# Editing a nanobody against a carp pyrin domain-containing protein

The binder covers a mostly helical surface of a pyrin domain-containing protein from the common carp, Cyprinus carpio. Lysine, arginine and glutamate side chains crowd this surface, alongside a hydrophobic patch of leucine and methionine.

Target sequence: MAYVSEQHLAALDDLDTDKLKRFKWRLKNHYCLSSAALEKADAPDTVDLMMKRFGPEEAVKISVEILRKMNQNHVAEQLEDKHKQTGNRLMLKLSL

Starting nanobody: EVQLVESGGGLVQAGGSLRLSCVASGITEPSDYLAWYRQPPGNERDWVATILLGIPSYADSVKGRFTVSRDNAKNTLYLQMNSLEPEDTATYYCWDREARIWGQGTLVTVSS

Here is the predicted structure of the unmutated complex.
């Protein structure tokens, strides 16, 4: 959990204030995360709200989708690749 | 084709326990990613717990009180809920990420 949320936060920390505002707008309007706390949320608050609502795995997938829609493709690819690496290592460990 | 049916909800006093079940039908292989979500009255659906490749994870609000588990032979996902609080009042849904389906929900009411 903490490892996934740190990777997620690193991705949102790459966004400046304007881009974070646009990210949160899509959360509200396309993913129905309508919280008064979201309007004042910085990057870590936004990750916490997403993890509470969607869980850590879905929160990352949603962030990747939003970042791509915002043309933040490099950030989206970095987050997706790091998330896949964590998932692949877990699957390899369990499947032997 | 795949269906999820939750059961085990009901009215319980604060401090009490309930065990929820989610039975899957129409599946050919067990899903590796199953989760519980809950929707409090008048609120959005929030994540509760996931079991991914046999490894459980929990929302902070339920850690130490709730336990997710599964029985692949019965195609059943369980949520053991202990030390229930009124804030746990919600409709609980199971979710199969691989099949992309939700159950119909089972209502849990925790009275003070």
């Amino acid at each position: 959990m903490a490892y996934v949320s740190e990777q997620h936060l690193a991705a949102l920390d790459d966004l400046d204030t304007d881009k974070l505002k646009r990210f949160k707008w899509r959360l509200k309007n396309h993913y129905c995360l309508s919280s008064a706390a979201l309007e004042k949320a910085d990057a870590p608050d936004t990750v916490d709200l997403m993890m509470k609502r969607f869980g850590p795995e879905e929160a990352v997938k949603i962030s990747v989708e939003i970042l791509r829609k915002m043309n933040q493709n490099h950030v989206a690819e970095q987050l997706e690749d790091k998330h896949k690496q964590t998932g692949n290592r877990l699957m390899l460990k369990l499947s032997l | 084709e795949v269906q999820l049916v939750e059961s085990g909800g009901g009215l319980v006093q604060a401090g009490g326990s309930l065990r929820l079940s989610c039975v899957a039908s129409g599946i050919t292989e067990p899903s590796d990613y199953l989760a519980w979500y809950r929707q409090p009255p008048g609120n959005e659906r929030d994540w509760v717990a996931t079991i991914l490749l046999g490894i459980p994870s929990y929302a902070d609000s339920v850690k130490g009180r709730f336990t997710v588990s599964r029985d692949n032979a019965k195609n059943t996902l369980y949520l053991q809920m202990n030390s229930l609080e009124p804030e746990d009042t919600a409709t609980y849904y199971c979710w199969d990420r691989e099949a992309r389906i939700w159950g119909q929900g089972t209502l849990v009411t925790v009275s003070s």

Numbering runs sequentially along each chain, without an antibody scheme. All structures and binding changes here come from computer prediction, and none is measured. Each variant is built on and compared with the baseline, the best design so far.

## L53N and S57Q

In the binder's CDR2, Leu53 rests on the target's Leu90, Met91 and Leu94, while Ser57 touches target Met1. Introduced together, L53N and S57Q are predicted to improve binding and are carried forward.

Asn53 makes no lasting contact, but binder Ile55 now reaches Met91, and Gln57 hydrogen-bonds to target Glu57. The longer polar side chain at position 57 may offset the lost hydrophobic contact.

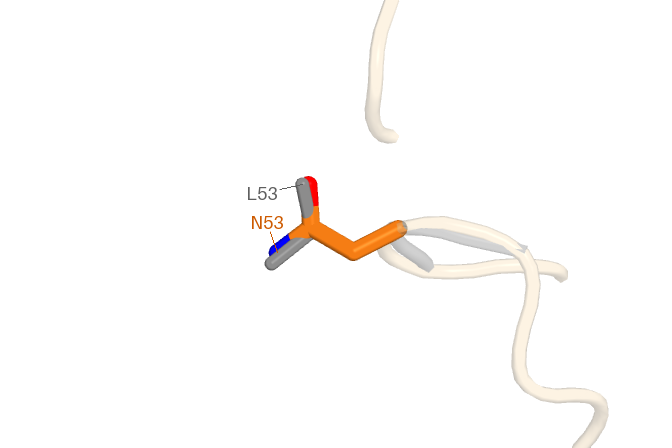
L53N, with the old binder laid onto the new pose; close-ups show old side chains gray, new ones orange and target residues blue, though none is near enough here. In every panel, a dashed line is a polar contact in that particular model; the text goes by what most predictions agree on, which may be fewer bonds.

## P30E, W95Y and R97I

Pro30 in CDR1 has no regular target contact. In CDR3, Trp95 lies against target Glu58, and Arg97 forms a salt bridge with Glu58 while sitting near the like-charged Lys61. This variant is likely a better binder and becomes the baseline.

Tyr95 keeps the packing and adds a hydrogen bond to Glu58, Ile97 meets target Glu57, and Glu30 stays free. Binder Arg100 now pairs with Glu58 and Glu65, although binder Asp46 loses its salt bridge to Lys52. The rearranged charges plausibly help, but no edit can be credited alone.

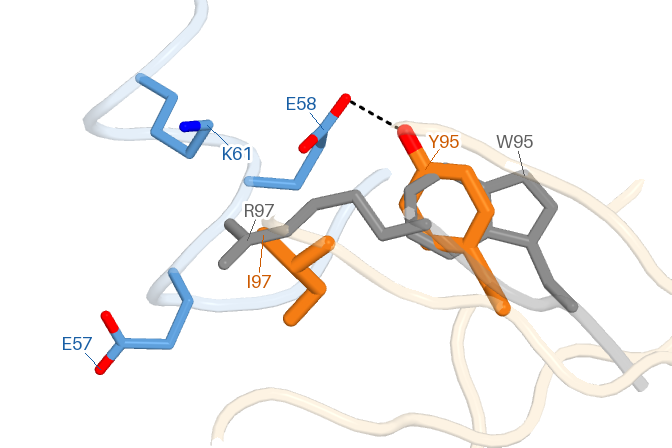
R97I and W95Y beside target Glu57, Glu58 and Lys61.

## N53Y, I55L and Y95H

In this baseline, Asn53 touches target Met91, Ile55 covers Leu90, Met91 and Leu94, and Tyr95 bonds to Glu58. With these edits, the interaction is expected to be disfavoured.

Tyr53 spreads over target Gly87, Met91 and Leu94, but Leu55 retains only Leu90, and His95 hardly reaches Glu58. The missing tyrosine hydrogen bond may outweigh the added packing.

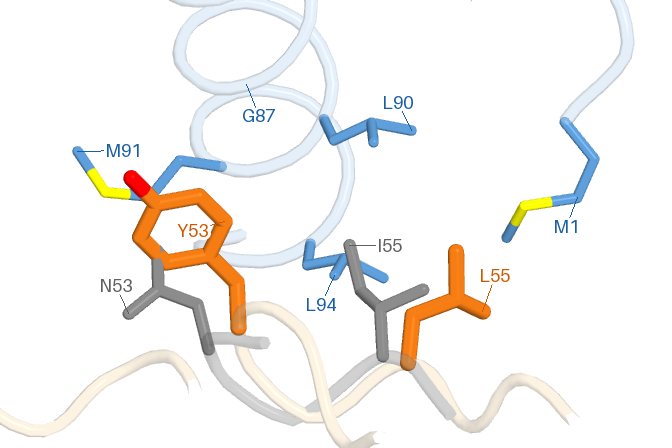
N53Y and I55L with target Met1, Gly87, Leu90, Met91 and Leu94.

## N53M, I55S and I97L

Asn53 and Ile55 sit on the target's hydrophobic patch, and Ile97 lies against its Glu57. With these edits in place, the binder roughly matches the baseline in the prediction and is not adopted.

Met53 keeps the Met91 contact, Ser55 only grazes Leu90, and the Leu97 backbone hydrogen-bonds to Lys61. Either the patch contributes modestly or gains and losses cancel.

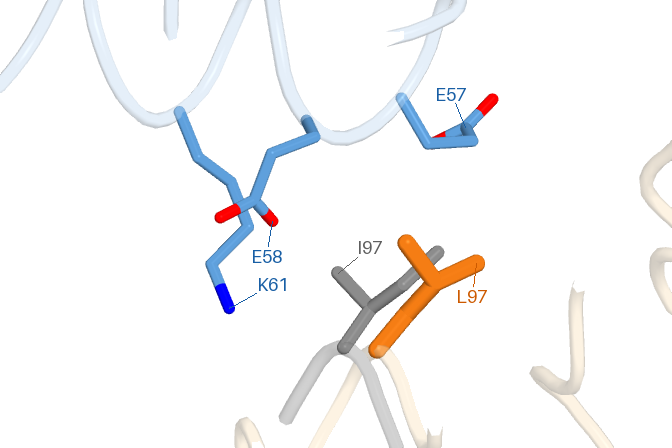
I97L near target Glu57, Glu58 and Lys61.

## Y33R, N53M and Y95V

Tyr33 in CDR1 leans on target Glu57, Asn53 on Met91 and Tyr95 on Glu58. The modelled result is impaired binding.

Arg33 and Val95 find no stable partners, while Met53 shifts to target Thr86, Gly87 and Leu90. Valine is short and lacks a hydroxyl, so losing Glu58 is again a plausible cost.

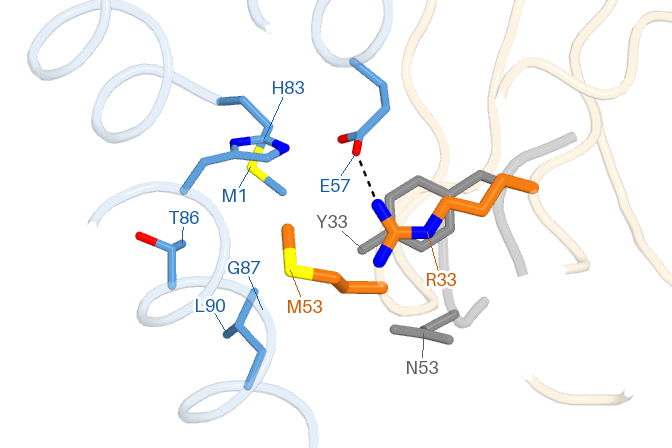
N53M and Y33R, with the old binder laid onto the new pose, near target Met1, Glu57, His83, Thr86, Gly87 and Leu90.

## Y33F, P56W and Y95G

Tyr33 and Tyr95 contact target Glu57 and Glu58 respectively, while Pro56 in CDR2 has no regular partner. This variant is dropped, as it is predicted to bind far worse.

Its placement is too uncertain to read contacts from. Removing the Tyr95 side chain could be responsible, as could inserting a bulky tryptophan into CDR2.

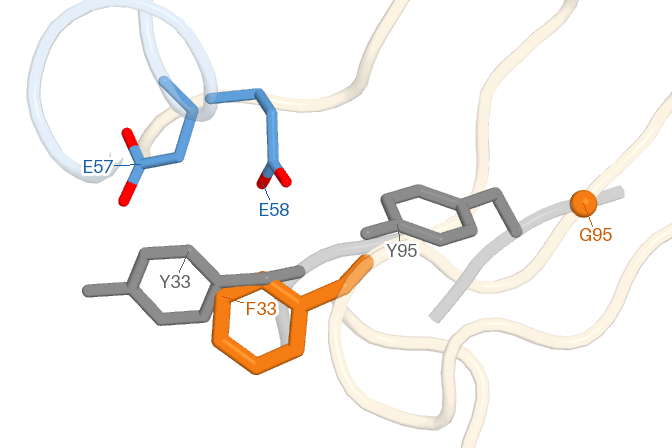
Y33F and Y95G with target Glu57 and Glu58.

## Y33K and R100E

Tyr33 touches target Glu57, and Arg100 in CDR3 bridges Glu58 and Glu65. Introducing these edits is predicted to impair binding.

Lys33 only brushes Glu57, and Glu100 pairs with target Lys61 instead. Reversing the charge finds a partner but puts an acid near the target's glutamates, probably a poor trade.

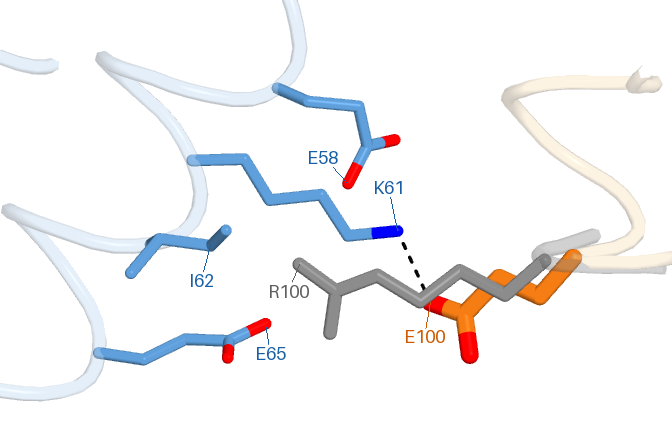
R100E among target Glu58, Lys61, Ile62 and Glu65.

## I55V, Q57R and I97R

Ile55 covers the hydrophobic patch, Gln57 lightly touches target Met1, Pro56 and Glu57, and Ile97 meets that same glutamate. This variant is likely a much poorer binder than the baseline.

Arg57 pairs with target Glu57 and Arg97 with Glu58, while Val55 just skims Leu94. However, binder Tyr95 and Arg100 both lose Glu58. Arg97 appears to displace them, showing how a new salt bridge can cost existing contacts.

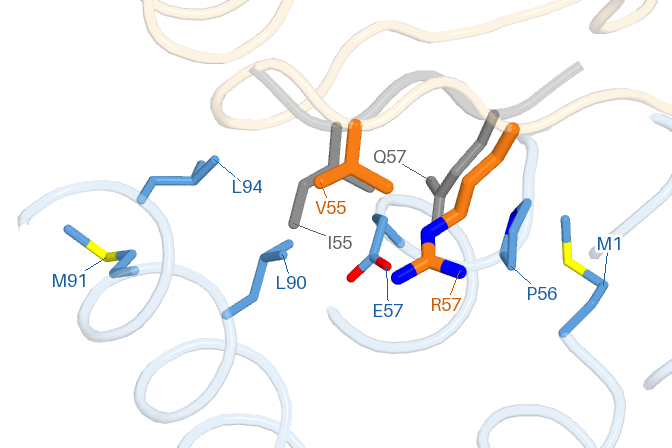
Q57R and I55V with target Met1, Pro56, Glu57, Leu90, Met91 and Leu94.

## T28I and Y33T

In CDR1, Thr28 has no lasting target contact and Tyr33 rests against target Glu57. With these edits, the interaction is expected to be favoured, so both enter the baseline.

Ile28 remains free, and Thr33 only grazes Glu57. The contacts do not explain the gain, though the ring at position 33 appears dispensable.

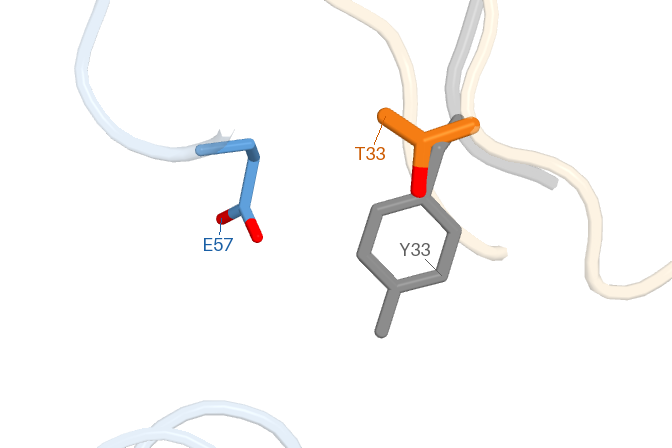
Y33T beside target Glu57.

## N53L, Q57K and I97Y

Asn53 touches target Met91, Gln57 touches Met1, and the Ile97 backbone now hydrogen-bonds to Lys61. With these edits in place, the binder falls far below the baseline in the prediction.

No reliable binding arrangement emerges, so the cause is unclear. Tyrosine might crowd position 97, but it never appears there on its own.

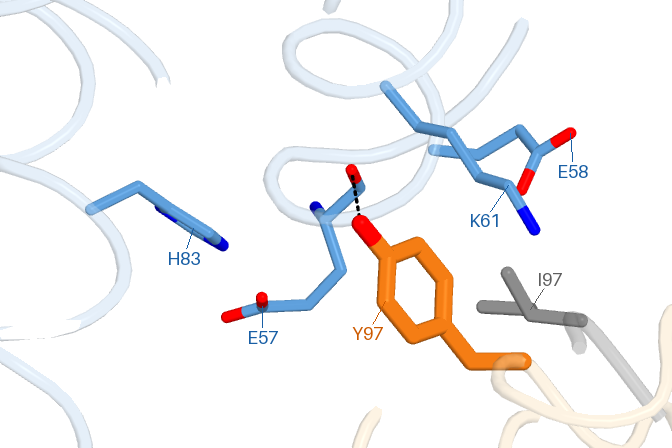
I97Y with target Glu57, Glu58, Lys61 and His83.

## Y95P and R100K

Tyr95 bonds to target Glu58, while Arg100 pairs with Glu58 and Glu65 and lies along Lys61. The modelled result is severely impaired binding.

Neither new residue holds the target, and Ile97 loses its backbone bond, although binder Glu98 picks up Lys61. Proline may distort CDR3, and lysine lacks arginine's broad hydrogen-bonding head. Keeping the positive charge does not rescue this combination.

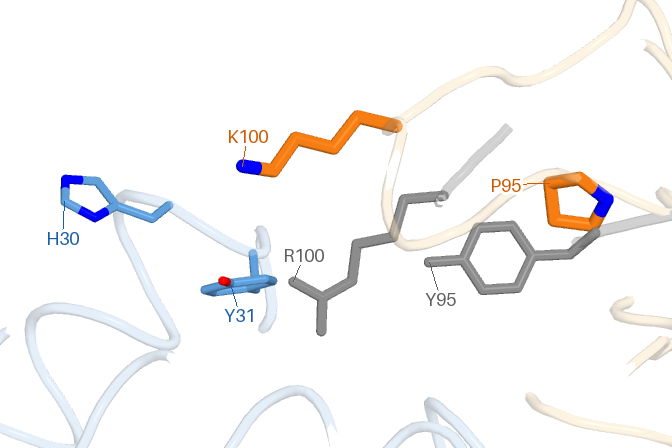
R100K and Y95P, with the old binder laid onto the new pose, near target His30 and Tyr31.

## I55R and I97N

Here Ile55 contacts target Leu94, and Ile97 bonds to Lys61 through its backbone. This variant is set aside, with weaker binding predicted.

Arg55 lies against Leu90, and Asn97 hydrogen-bonds to Glu58 and Lys61. The added bonding does not explain the decline, but a charge on the hydrophobic patch may be costly.

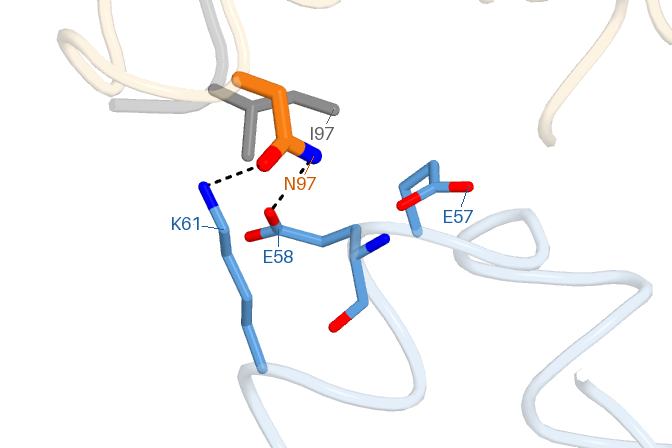
I97N with target Glu57, Glu58 and Lys61.

## D32N, L52S and A99R

Asp32 in CDR1 and Ala99 in CDR3 have no regular partners, and Leu52 in CDR2 just reaches target Glu57. Together, these edits are predicted to improve binding and are carried forward.

None of the new residues makes a lasting contact, and binder Gln57 leaves Met1, so the contacts offer no explanation. A more positive net charge might suit the target's glutamates.

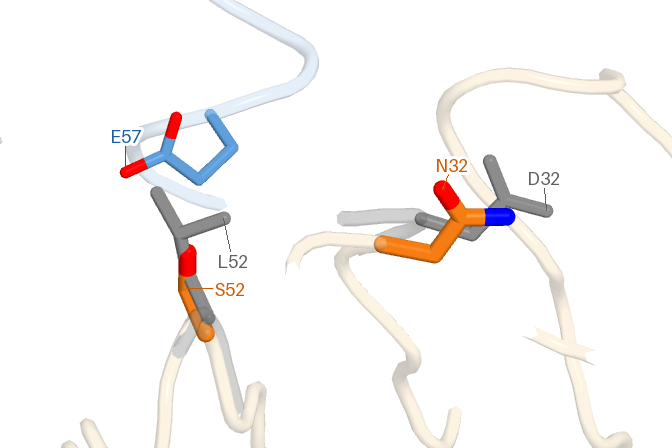
L52S and D32N with target Glu57.

## T33A, I97T and R100A

Thr33 and Ile97 touch target Glu57, Ile97 also bonds to Lys61, and Arg100 bridges Glu58 and Glu65. This variant is likely a poorer binder than the baseline.

Ala33 and Thr97 preserve their predecessors' contacts, whereas Ala100 makes none. The lost salt bridges are therefore the most plausible cause.

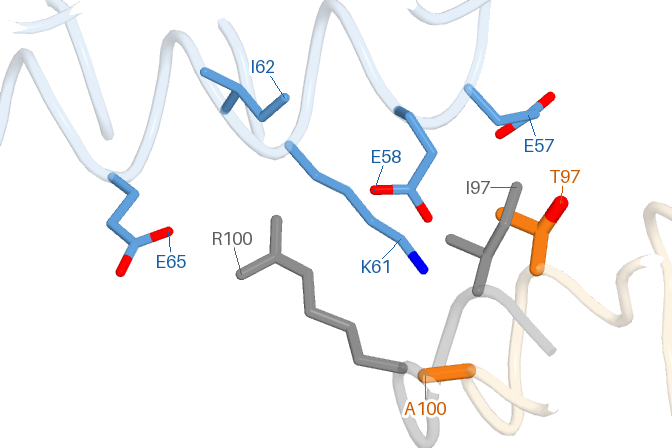
I97T and R100A with target Glu57, Glu58, Lys61, Ile62 and Glu65.

## T33R and N53W

Thr33 sits against target Glu57 and Asn53 against Met91. With these edits, the interaction is expected to be disfavoured.

Arg33 forms a salt bridge with Glu57, binder Ser52 hydrogen-bonds to it, and Trp53 covers Met91 and Leu94. These richer contacts leave the decline unexplained.

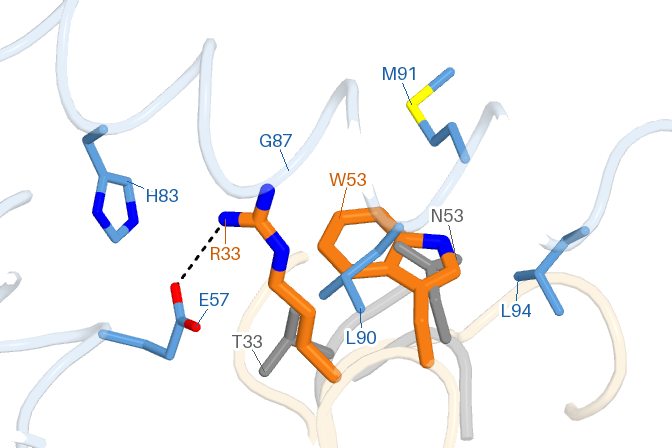
N53W and T33R with target Glu57, His83, Gly87, Leu90, Met91 and Leu94.

## Q57E, Y95W and I97R

Gln57 rests on target Pro56, Tyr95 bonds to Glu58, and Ile97 contacts Glu57 and Lys61. With these edits in place, the binder is predicted to underperform the baseline by a wide margin.

The complex has no dependable arrangement. Restoring Trp95 and Arg97 may undo the CDR3 network, and the binder's new glutamate could repel target Glu57.

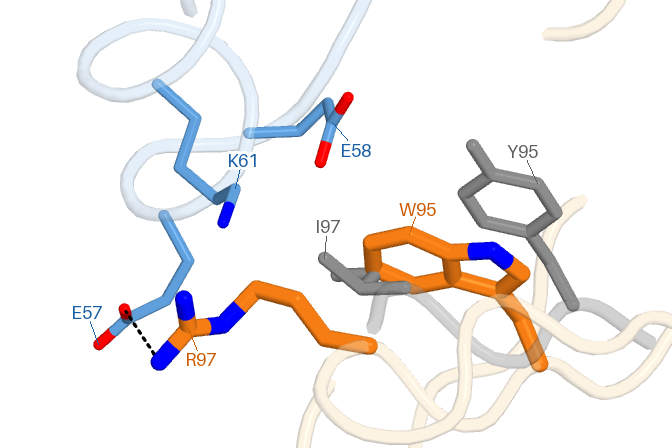
I97R and Y95W with target Glu57, Glu58 and Lys61.

## What this target wants from a binder

The best design carries T28I, P30E, D32N, Y33T, L52S, L53N, S57Q, W95Y, R97I and A99R. It is predicted to bind far better than the starting nanobody, with moderate confidence in its interface.

Final nanobody: EVQLVESGGGLVQAGGSLRLSCVASGIIEESNTLAWYRQPPGNERDWVATISNGIPQYADSVKGRFTVSRDNAKNTLYLQMNSLEPEDTATYYCYDIERRIWGQGTLVTVSS

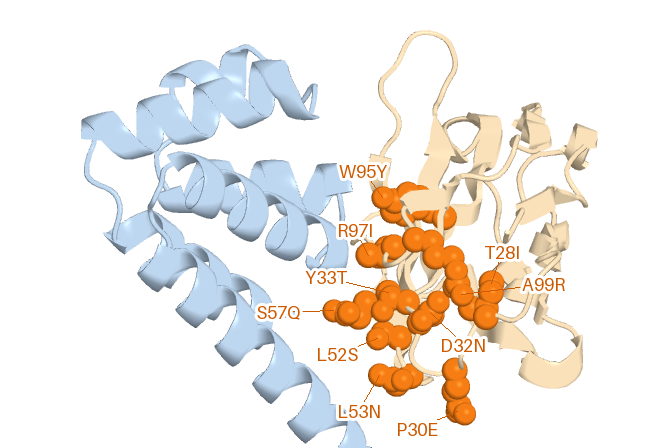
The final complex, with the target pale blue, the binder pale orange and side chains that differ from the start as orange spheres.

The predictions favour a CDR3 with Tyr95 hydrogen-bonding to target Glu58 and Arg100 bridging Glu58 and Glu65. Every variant replacing either fares worse, though always alongside other edits. A medium aliphatic residue suits position 97, whose backbone bonds to Lys61.

The binder's framework supplies another anchor, which no edit tests. Tyr37 and Trp47 pack against target Phe54 and hydrogen-bond to the backbone from Lys52 to Phe54, while Glu44 and Asp46 pair with target Arg53.

Elsewhere, the predictions favour modest, uncharged side chains on the binder: Thr33 by target Glu57, Asn53 by Met91, Ile55 on Leu90 and Leu94, and Gln57 by Pro56. They discourage combinations with large aromatics at position 53, basic residues at 33 or 55, either charge at 57, or a return to arginine at 97, even when these add contacts.